# Mutating an antibody Fv against a DUF6876 domain-containing protein

The target is a DUF6876 domain-containing protein from Chryseobacterium.

Target sequence: MNSNNRTSANDLYNVYLVPEELHGYKDGYEFTEGVYDITTYENCLWLFDLILDQKTDADPETQIWCLKRMKQDFFMLTCKNKEGRKCAEIKNVEACFYFDDLTIIKKGKLFCLPIEENIY

Starting Fv, numbered sequentially along each chain: VH: QVQLVESGGGVVQPGRSLRLSCAASGFILTNFDMHWVRQAPGKGLEWVAVMTANGGDTDYVDSVKGRFTISRDNSKNTLYLQMNRLRAEDTAVYYCARTVGGGLSPHIALILFRRDVWGQGTTVTVSS VL: DIQMTQSPSSLSASVGDRVTITCRASQGIGKFLGWYQQKPGKAPKRLIYAASKLASGVPSRFSGSGSGTEFTLTISSVQPEDFVTYYCLQVYDSRLTFGGGTKVEIK

A model of the two together, with the target as the first chain:
């Protein structure tokens, strides 16, 4: 009901502990079940399109993509590698998204939640 | 694949006992609320029992309290329903079902609602 | 216990009709309501979760709406395979409760 009860999307806890079938997305990309559940419920395919538009596929490192609410319906999207080096930063992302933040791990063409990182 | 497979149904006389099994695959059984749901011939669906995630608290519909016991064996990832002192009105198809347990924020629980799963059922007939 | 009052208990429709089924919860349950279809001799199949979200593989003629205490399942244009029984289910409480069911019959 009130905005102070919003939480991190990263609070999806130990439900995603075993491998499940992957869900195909454009250009050979795939979603884990955890990413698929959030995408389906939040209607947030736009986020993954925005990530893909940054054209970071030449980087072989695991990428940590964080979407964080800055103000109301405006977010910042950032990418870092495991060592903390910034790969991308997109300010003023306008979106209808419930949570204050979401972290997505990109490993090559696989998108997963942090809790799923070592399952697939 | 996430799957629930019930077994152990059969034909028994009133007053006898029967144990149902629900073999779970593709997930860790203790991470979810696990239920038994039944449907008598020509009737609607009726919830029977739950064993909650993690702590394993149990609850039952009033008509089976004291007669039915829900339990699990974590090493076999299997849920059980022990049914004692069976009555004719216990005749039904028994389904095993998985739902997301408590302790989550409401919005996360709604995302995870998609993860609810039902088995195919096992038939129990109590007749003389 | 949360009581789920489902109405009507049965209805008659012709192919192509719009069908509306309702459930009322005895207390607020947010969007913790699912709609299920059951064909004779089969396990229930989920159509709608979270009051309004379409389950995977379910035709778009099915839709759900509502929050709190009042919920509606709509079939926009009933097809021959839709003349079966429907149930609502609340999952707000660990003691699950079902509506009494609605049998949709061919007129």
């Amino acid at each position: 009901m009130n905005s102070n009860n919003r939480t991190s999307a990263n609070d999806l806890y130990n439900v995603y502990l075993v491998p499940e079938e992957l869900h195909g997305y454009k250009d050979g990309y795939e979603f884990t079940e955890g990413v698929y559940d959030i995408t389906t419920y939040e209607n947030c395919l736009w986020l993954f399109d925005l990530i893909l538009d940054q054209k970071t596929d030449a980087d072989p490192e695991t990428q940590i993509w964080c979407l964080k609410r800055m103000k109301q319906d405006f977010f910042m999207l950032t990418c870092k590698n495991k060592e903390g080096r910034k790969c991308a930063e997109i300010k003023n992302v306008e979106a209808c998204f419930y949570f204050d933040d979401l972290t997505i791990i990109k490993k090559g063409k696989l998108f997963c939640l942090p809790i799923e990182e070592n399952i697939y | 694949q996430v799957q629930l497979v019930e077994s152990g149904g059969g034909v028994v006389q009133p007053g006898r006992s029967l144990r149902l099994s629900c073999a779970a695959s593709g997930f860790i059984l203790t991470n979810f609320d696990m239920h038994w749901v039944r449907q008598a011939p020509g009737k609607g669906l009726e919830w029977v029992a739950v064993m909650t995630a993690n702590g394993g608290d149990t609850d039952y519909v009033d008509s089976v309290k004291g007669r039915f016991t829900i339990s699990r064996d974590n090493s076999k990832n299997t849920l059980y329903l022990q049914m004692n002192r069976l009555r004719a009105e216990d005749t039904a198809v028994y389904y095993c079902a998985r739902t997301v347990g408590g302790g989550l924020s409401p919005h996360i629980a709604l995302i995870l609602f998609r993860r609810d799963v039902w088995g195919q059922g096992t038939t129990v007939t109590v007749s003389s | 216990d949360i009581q789920m009052t489902q109405s009507p208990s049965s209805l008659s429709a012709s192919v192509g009709d719009r069908v509306t089924i309702t459930c009322r919860a005895s207390q607020g349950i947010g969007k913790f309501l699912g709609w299920y279809q059951q064909k004779p001799g089969k396990a229930p199949k989920r159509l709608i979760y979270a009051a309004s979200k379409l389950a995977s593989g379910v035709p778009s003629r099915f839709s759900g709406s509502g929050s709190g205490t009042e919920f509606t399942l709509t079939i926009s244009s009933v097809q021959p395979e839709d003349f079966v029984t429907y149930y609502c289910l609340q999952v707000y409480d660990s003691r699950l409760t079902f509506g009494g069911g609605t049998k949709v019959e061919i007129k």

Every structure here is computed, and all statements about binding are inferred from those models rather than measured.

## Step 1. Heavy-chain P106E and F113M

With heavy-chain P106E and F113M, predicted binding is probably indistinguishable from that of the starting design. Both positions lie in CDR-H3, and neither holds a steady contact with the target before or after mutation. Nearby, heavy-chain R115 gains packing against target D37, to no evident benefit. The loop seems to tolerate these changes because they fall outside the contact surface. Neither is kept.

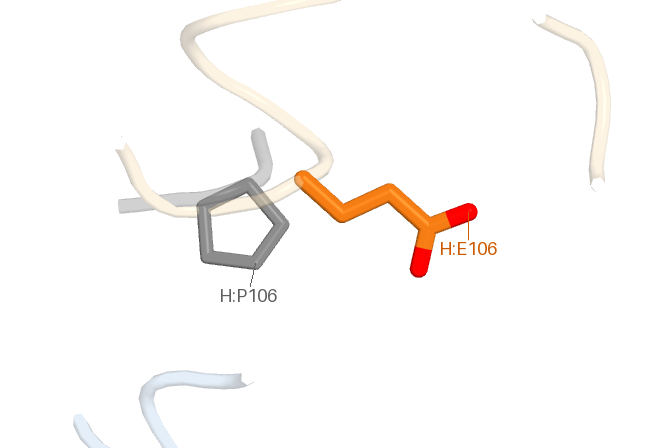
Heavy-chain P106E, with the old side chain in gray and the new in orange; target residues, blue in other close-ups, are too distant to be drawn. In every panel, a dashed line is a polar contact in that particular model; a bond that most other predictions lack is treated as absent in the text.

## Step 2. Heavy-chain L104W and L112S

After heavy-chain L104W and L112S, the predicted affinity is far lower than that of the starting design, and the Fv no longer settles into a reliable pose. Within CDR-H3, L104 has no steady partner, whereas L112 rests against target L12, V15 and Y16. A small, polar serine would leave this hydrophobic patch poorly covered. That is a plausible cause, although the bulky tryptophan may also disturb the loop. Both mutations are dropped.

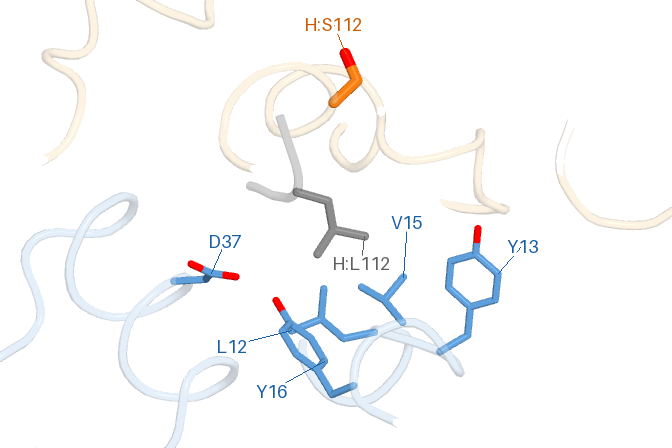
Heavy-chain L112S laid onto the earlier design's pose, with target L12, Y13, V15, Y16 and D37.

## Step 3. Heavy-chain L104N, I111Y and L112M

Given heavy-chain L104N, I111Y and L112M, the Fv is predicted to bind far more loosely than the starting design. No dependable complex emerges, so only the original contacts can guide interpretation. I111 sits against target D37, Y41 and F99, where a tyrosine may be too large. Methionine keeps position 112 hydrophobic but gives up leucine's branched shape, while asparagine makes position 104 polar. These CDR-H3 effects cannot be separated, and the starting design stands.

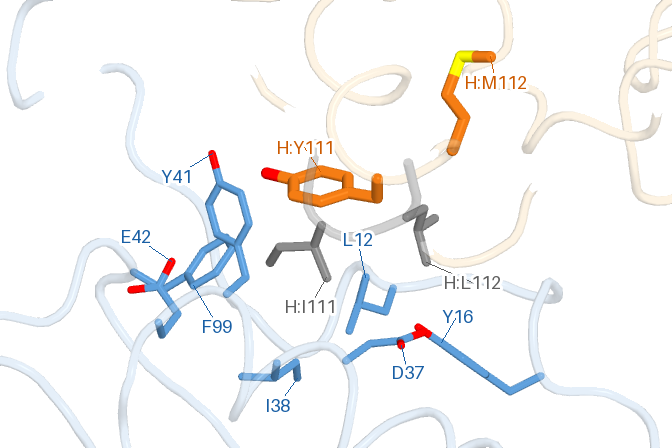
Heavy-chain I111Y and L112M laid onto the earlier design's pose, with target L12, Y16, D37, I38, Y41, E42 and F99.

## Step 4. Heavy-chain V100I and I108P, light-chain A50I

If heavy-chain V100I and I108P are tested together with light-chain A50I, the variant is expected to fall far behind the starting design. Its placement on the target is uncertain. In CDR-H3, V100 makes no stable contact, but I108 covers target L12 and F99. Proline would shrink that nonpolar contact and constrain the backbone. Light-chain A50, in CDR-L2, only grazes target Y41, and isoleucine might crowd it. None is retained.

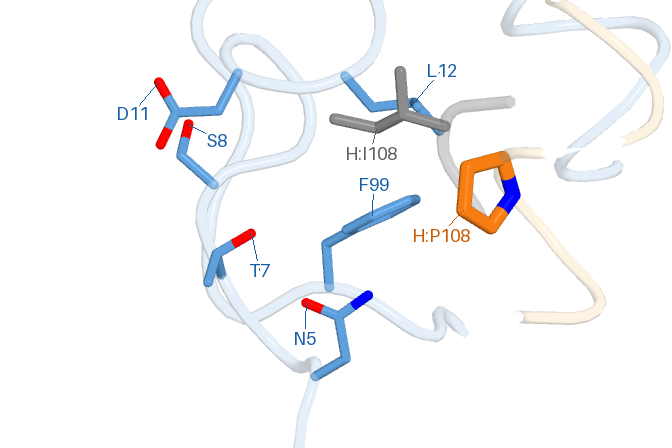
Heavy-chain I108P, with target N5, T7, S8, D11, L12 and F99.

## Step 5. Heavy-chain L110I and R114Y, light-chain A50T

Heavy-chain L110I and R114Y with light-chain A50T give a variant predicted to bind far more loosely than the starting design, without a convincing pose. R114, in CDR-H3, normally forms salt bridges with target E33 and D37 and lies against Y36, all on a helical surface. Tyrosine cannot supply the positive charge that suits this acidic site. The other mutations place β-branched side chains near target Y41, against which heavy-chain L110 rests, so they may share responsibility. All are discarded.

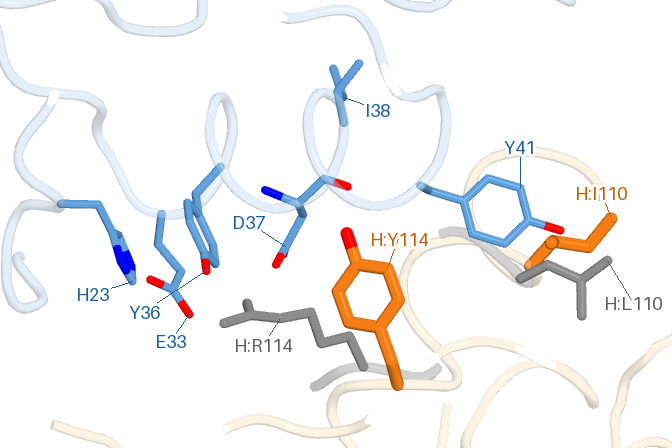
Heavy-chain R114Y and L110I laid onto the earlier design's pose, with target H23, E33, Y36, D37, I38 and Y41.

## Step 6. Heavy-chain L112I and R114E

After heavy-chain L112I and R114E, the computed affinity is far below that of the starting design, and no binding mode can be trusted. Glutamate would put a negative charge beside target E33 and D37, presumably turning attraction into repulsion. Isoleucine is a milder change, though its branching may fit target L12, V15 and Y16 less well than leucine's. The starting design remains the best design so far.

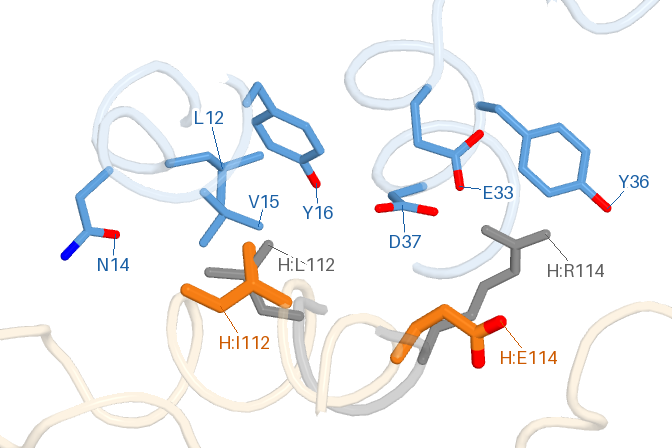
Heavy-chain L112I and R114E, with target L12, N14, V15, Y16, E33, Y36 and D37.

## Step 7. Heavy-chain I28Y and R115D

With heavy-chain I28Y and R115D, the model suggests much looser binding than for the starting design and offers no reliable pose. R115, in CDR-H3, pairs with target E20, E33 and D37, so aspartate would bring a like charge into an acidic cluster. In CDR-H1, I28 contacts target L17, and the larger tyrosine may fit poorly there. The charge reversal is the more obvious suspect, but it is not isolated. Neither mutation is carried forward.

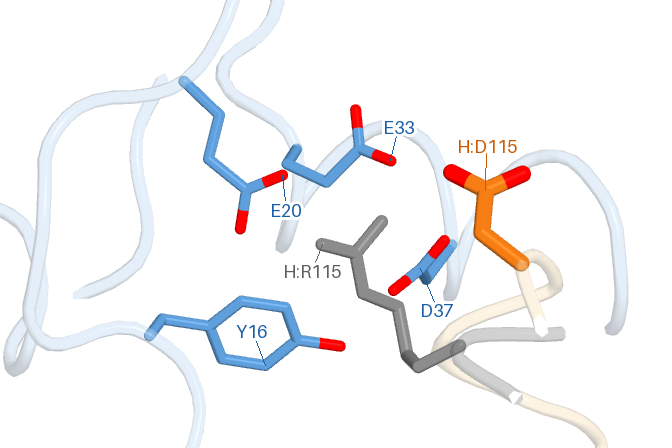
Heavy-chain R115D laid onto the earlier design's pose, with target Y16, E20, E33 and D37.

## Step 8. Heavy-chain N31L and F32Y

If heavy-chain N31L and F32Y are tested, the variant is predicted to come out ahead of the starting design. Both lie in CDR-H1, facing a target loop. Position 31 trades a hydrogen bond to the backbone of target N14 for packing against L17, while Y32 keeps the aromatic contact with target V15.

Elsewhere, heavy-chain I28 reaches target V18, and heavy-chain R115 gains packing against target V15 and D37 but loses its salt bridge to E33. Fuller coverage of the hydrophobic loop may explain the gain, though neither mutation can be credited alone. This variant becomes the best design so far.

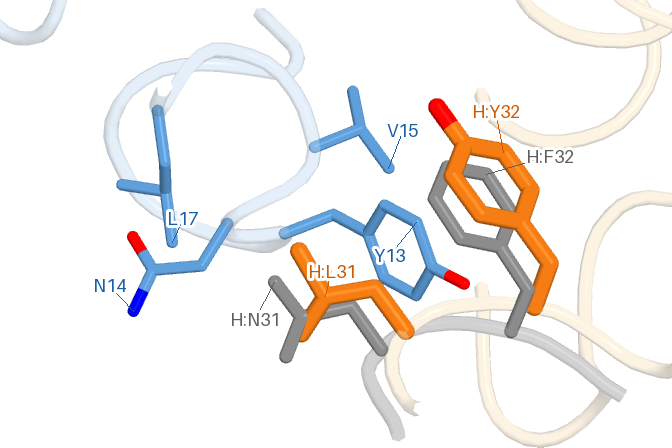
Heavy-chain N31L and F32Y, with target Y13, N14, V15 and L17.

## Step 9. Heavy-chain L31V and R114H

Heavy-chain L31V and R114H make predicted binding far looser than in the best design so far. V31 lies against target N14 and V15 instead of L17. H114 touches target D37 and hydrogen-bonds to it, but the salt bridges to E33 and D37 and the packing on Y36 disappear.

Histidine is shorter than arginine and mostly uncharged at neutral pH, so it probably serves this acidic surface poorly, although the valine may contribute too. Heavy-chain R115 recovers its salt bridge to target E33 while losing its packing on D37. The mutations are not kept.

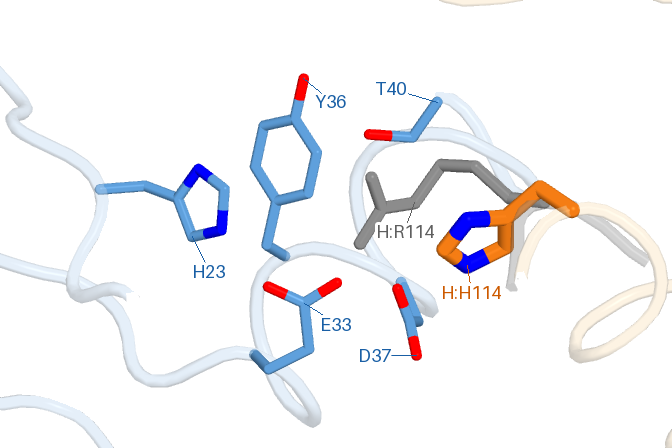
Heavy-chain R114H, with target H23, E33, Y36, D37 and T40.

## Step 10. Heavy-chain S105D and light-chain K53R

After heavy-chain S105D and light-chain K53R, the predicted affinity is about the same as that of the best design so far. In CDR-H3, S105 has no steady contact, and D105 merely brushes target T7 and Y98. In CDR-L2, R53 does what lysine did, lying against target Y41 and hydrogen-bonding to its backbone. Either long, basic side chain appears adequate there. The step 8 design stays in place.

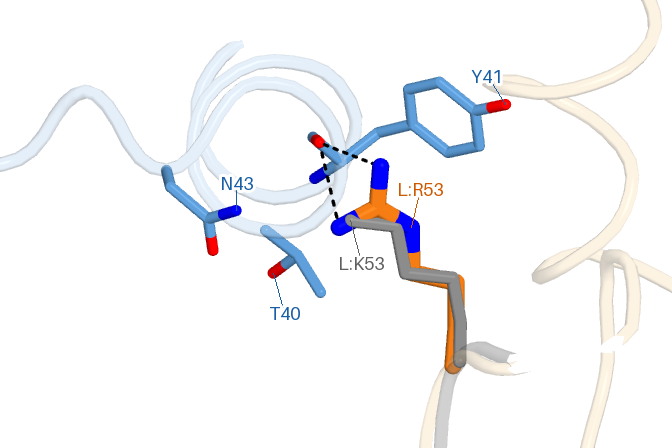
Light-chain K53R, with target T40, Y41 and N43.

## Step 11. Heavy-chain G26A and R115I

Carrying heavy-chain G26A and R115I, the Fv is expected to bind far more loosely than the best design so far, and its pose becomes uncertain. Isoleucine might preserve some of R115's packing against target V15 and Y16, but not its salt bridges to E20 and D37. G26, in CDR-H1, only skims target V18 and E20, though alanine could restrict the backbone there. Both mutations are set aside.

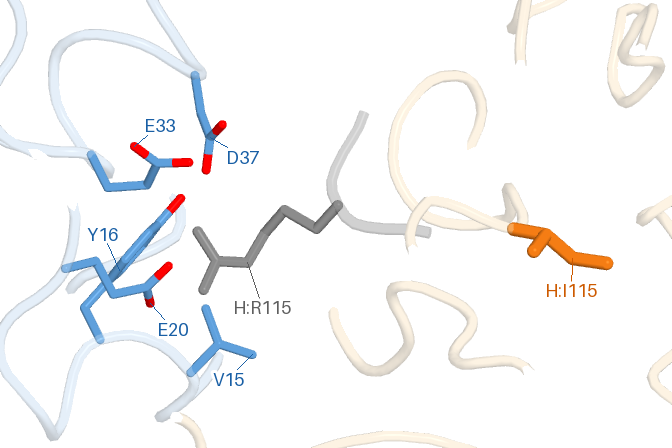
Heavy-chain R115I laid onto the earlier design's pose, with target V15, Y16, E20, E33 and D37.

## Step 12. Heavy-chain A53E, L104I and R115Y

If heavy-chain A53E, L104I and R115Y are tested, the variant is predicted to trail the best design so far by a wide margin. No credible pose is found. A53, in CDR-H2, has no steady contact, and L104 makes only glancing contact with target L12. The clearest loss is therefore the charge of R115, since tyrosine can donate a hydrogen bond but cannot form salt bridges to target E20 and D37. That remains an inference, and none of the mutations is kept.

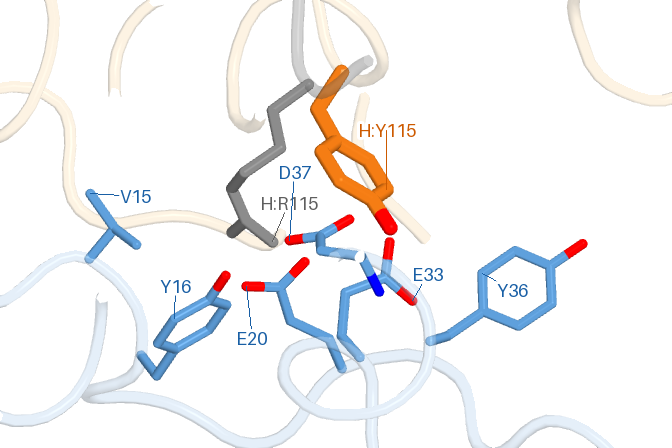
Heavy-chain R115Y laid onto the earlier design's pose, with target V15, Y16, E20, E33, Y36 and D37.

## Step 13. Heavy-chain V100A and S105D, light-chain K53R

Heavy-chain V100A and S105D with light-chain K53R are predicted to bind more tightly than the best design so far. D105 now hydrogen-bonds to target T7, and R53 preserves the contacts with target Y41.

Only V100A distinguishes this variant from step 10, so it makes the difference in this background, yet neither valine nor alanine holds a contact with the target. The smaller side chain may let CDR-H3 settle so that D105 reaches T7, but the contacts do not establish this. All three mutations are carried forward.

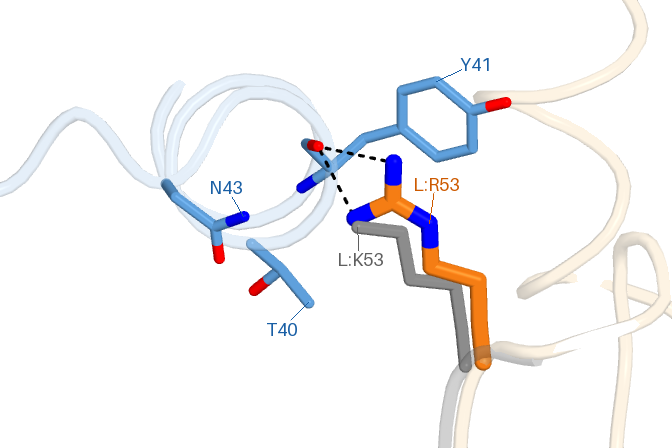
Light-chain K53R, with target T40, Y41 and N43.

## Step 14. Heavy-chain L110Q and R115Y

After heavy-chain L110Q and R115Y, the modelled affinity is far lower than that of the best design so far, with no dependable pose. In that design, R115 pairs with target E20, E33 and D37 and rests against Y16. Tyrosine again removes the charge, while glutamine makes the contact with target Y41 more polar. Either could be costly, and both are dropped.

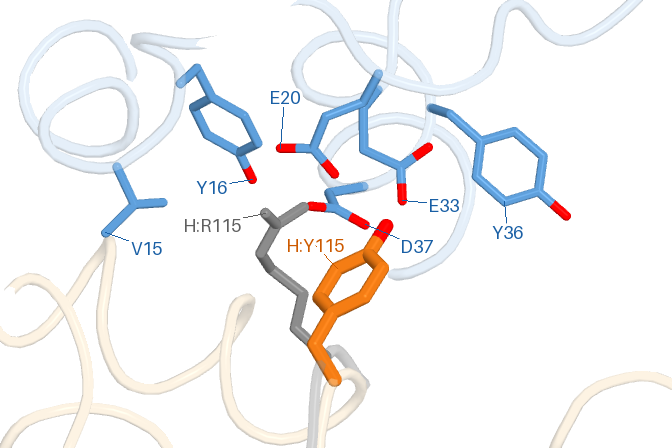
Heavy-chain R115Y laid onto the earlier design's pose, with target V15, Y16, E20, E33, Y36 and D37.

## The resulting design

The best design overall comes from step 13 and carries heavy-chain N31L, F32Y, V100A and S105D with light-chain K53R. It is predicted to bind far better than the starting design, although confidence in its interface is only moderate.

Final Fv: VH: QVQLVESGGGVVQPGRSLRLSCAASGFILTLYDMHWVRQAPGKGLEWVAVMTANGGDTDYVDSVKGRFTISRDNSKNTLYLQMNRLRAEDTAVYYCARTAGGGLDPHIALILFRRDVWGQGTTVTVSS VL: DIQMTQSPSSLSASVGDRVTITCRASQGIGKFLGWYQQKPGKAPKRLIYAASRLASGVPSRFSGSGSGTEFTLTISSVQPEDFVTYYCLQVYDSRLTFGGGTKVEIK

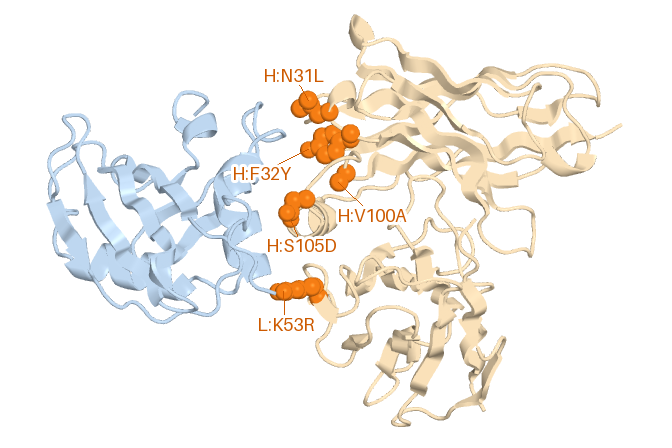
The whole final complex, with the target in pale blue, the Fv in pale orange and side chains that differ from the start as orange spheres.

## What the target wants from a binder

The predictions favor arginines at heavy-chain 114 and 115, facing the acidic cluster of target E20, E33 and D37. Beside them, they favor aliphatic heavy-chain I108, L110, I111 and L112 over target L12, V15, Y41 and F99. Heavy-chain H107, never varied, contacts target Y41, Y98 and F99 and hydrogen-bonds to E42.

At the edges, the models prefer heavy-chain I28, L31 and Y32 over the hydrophobic target loop bearing V15, L17 and V18, with L31 finally resting on V15. They also favor a small residue at heavy-chain 100 in combination with heavy-chain D105, which reaches target T7, and light-chain R53 against target Y41.

The predictions argue against removing or reversing either heavy-chain arginine's charge, and against polar, proline or reshaped side chains in the aliphatic cluster. Every variant with such a change fares far worse, though each carries other mutations, so the evidence is firmer for these groups of residues than for any single position.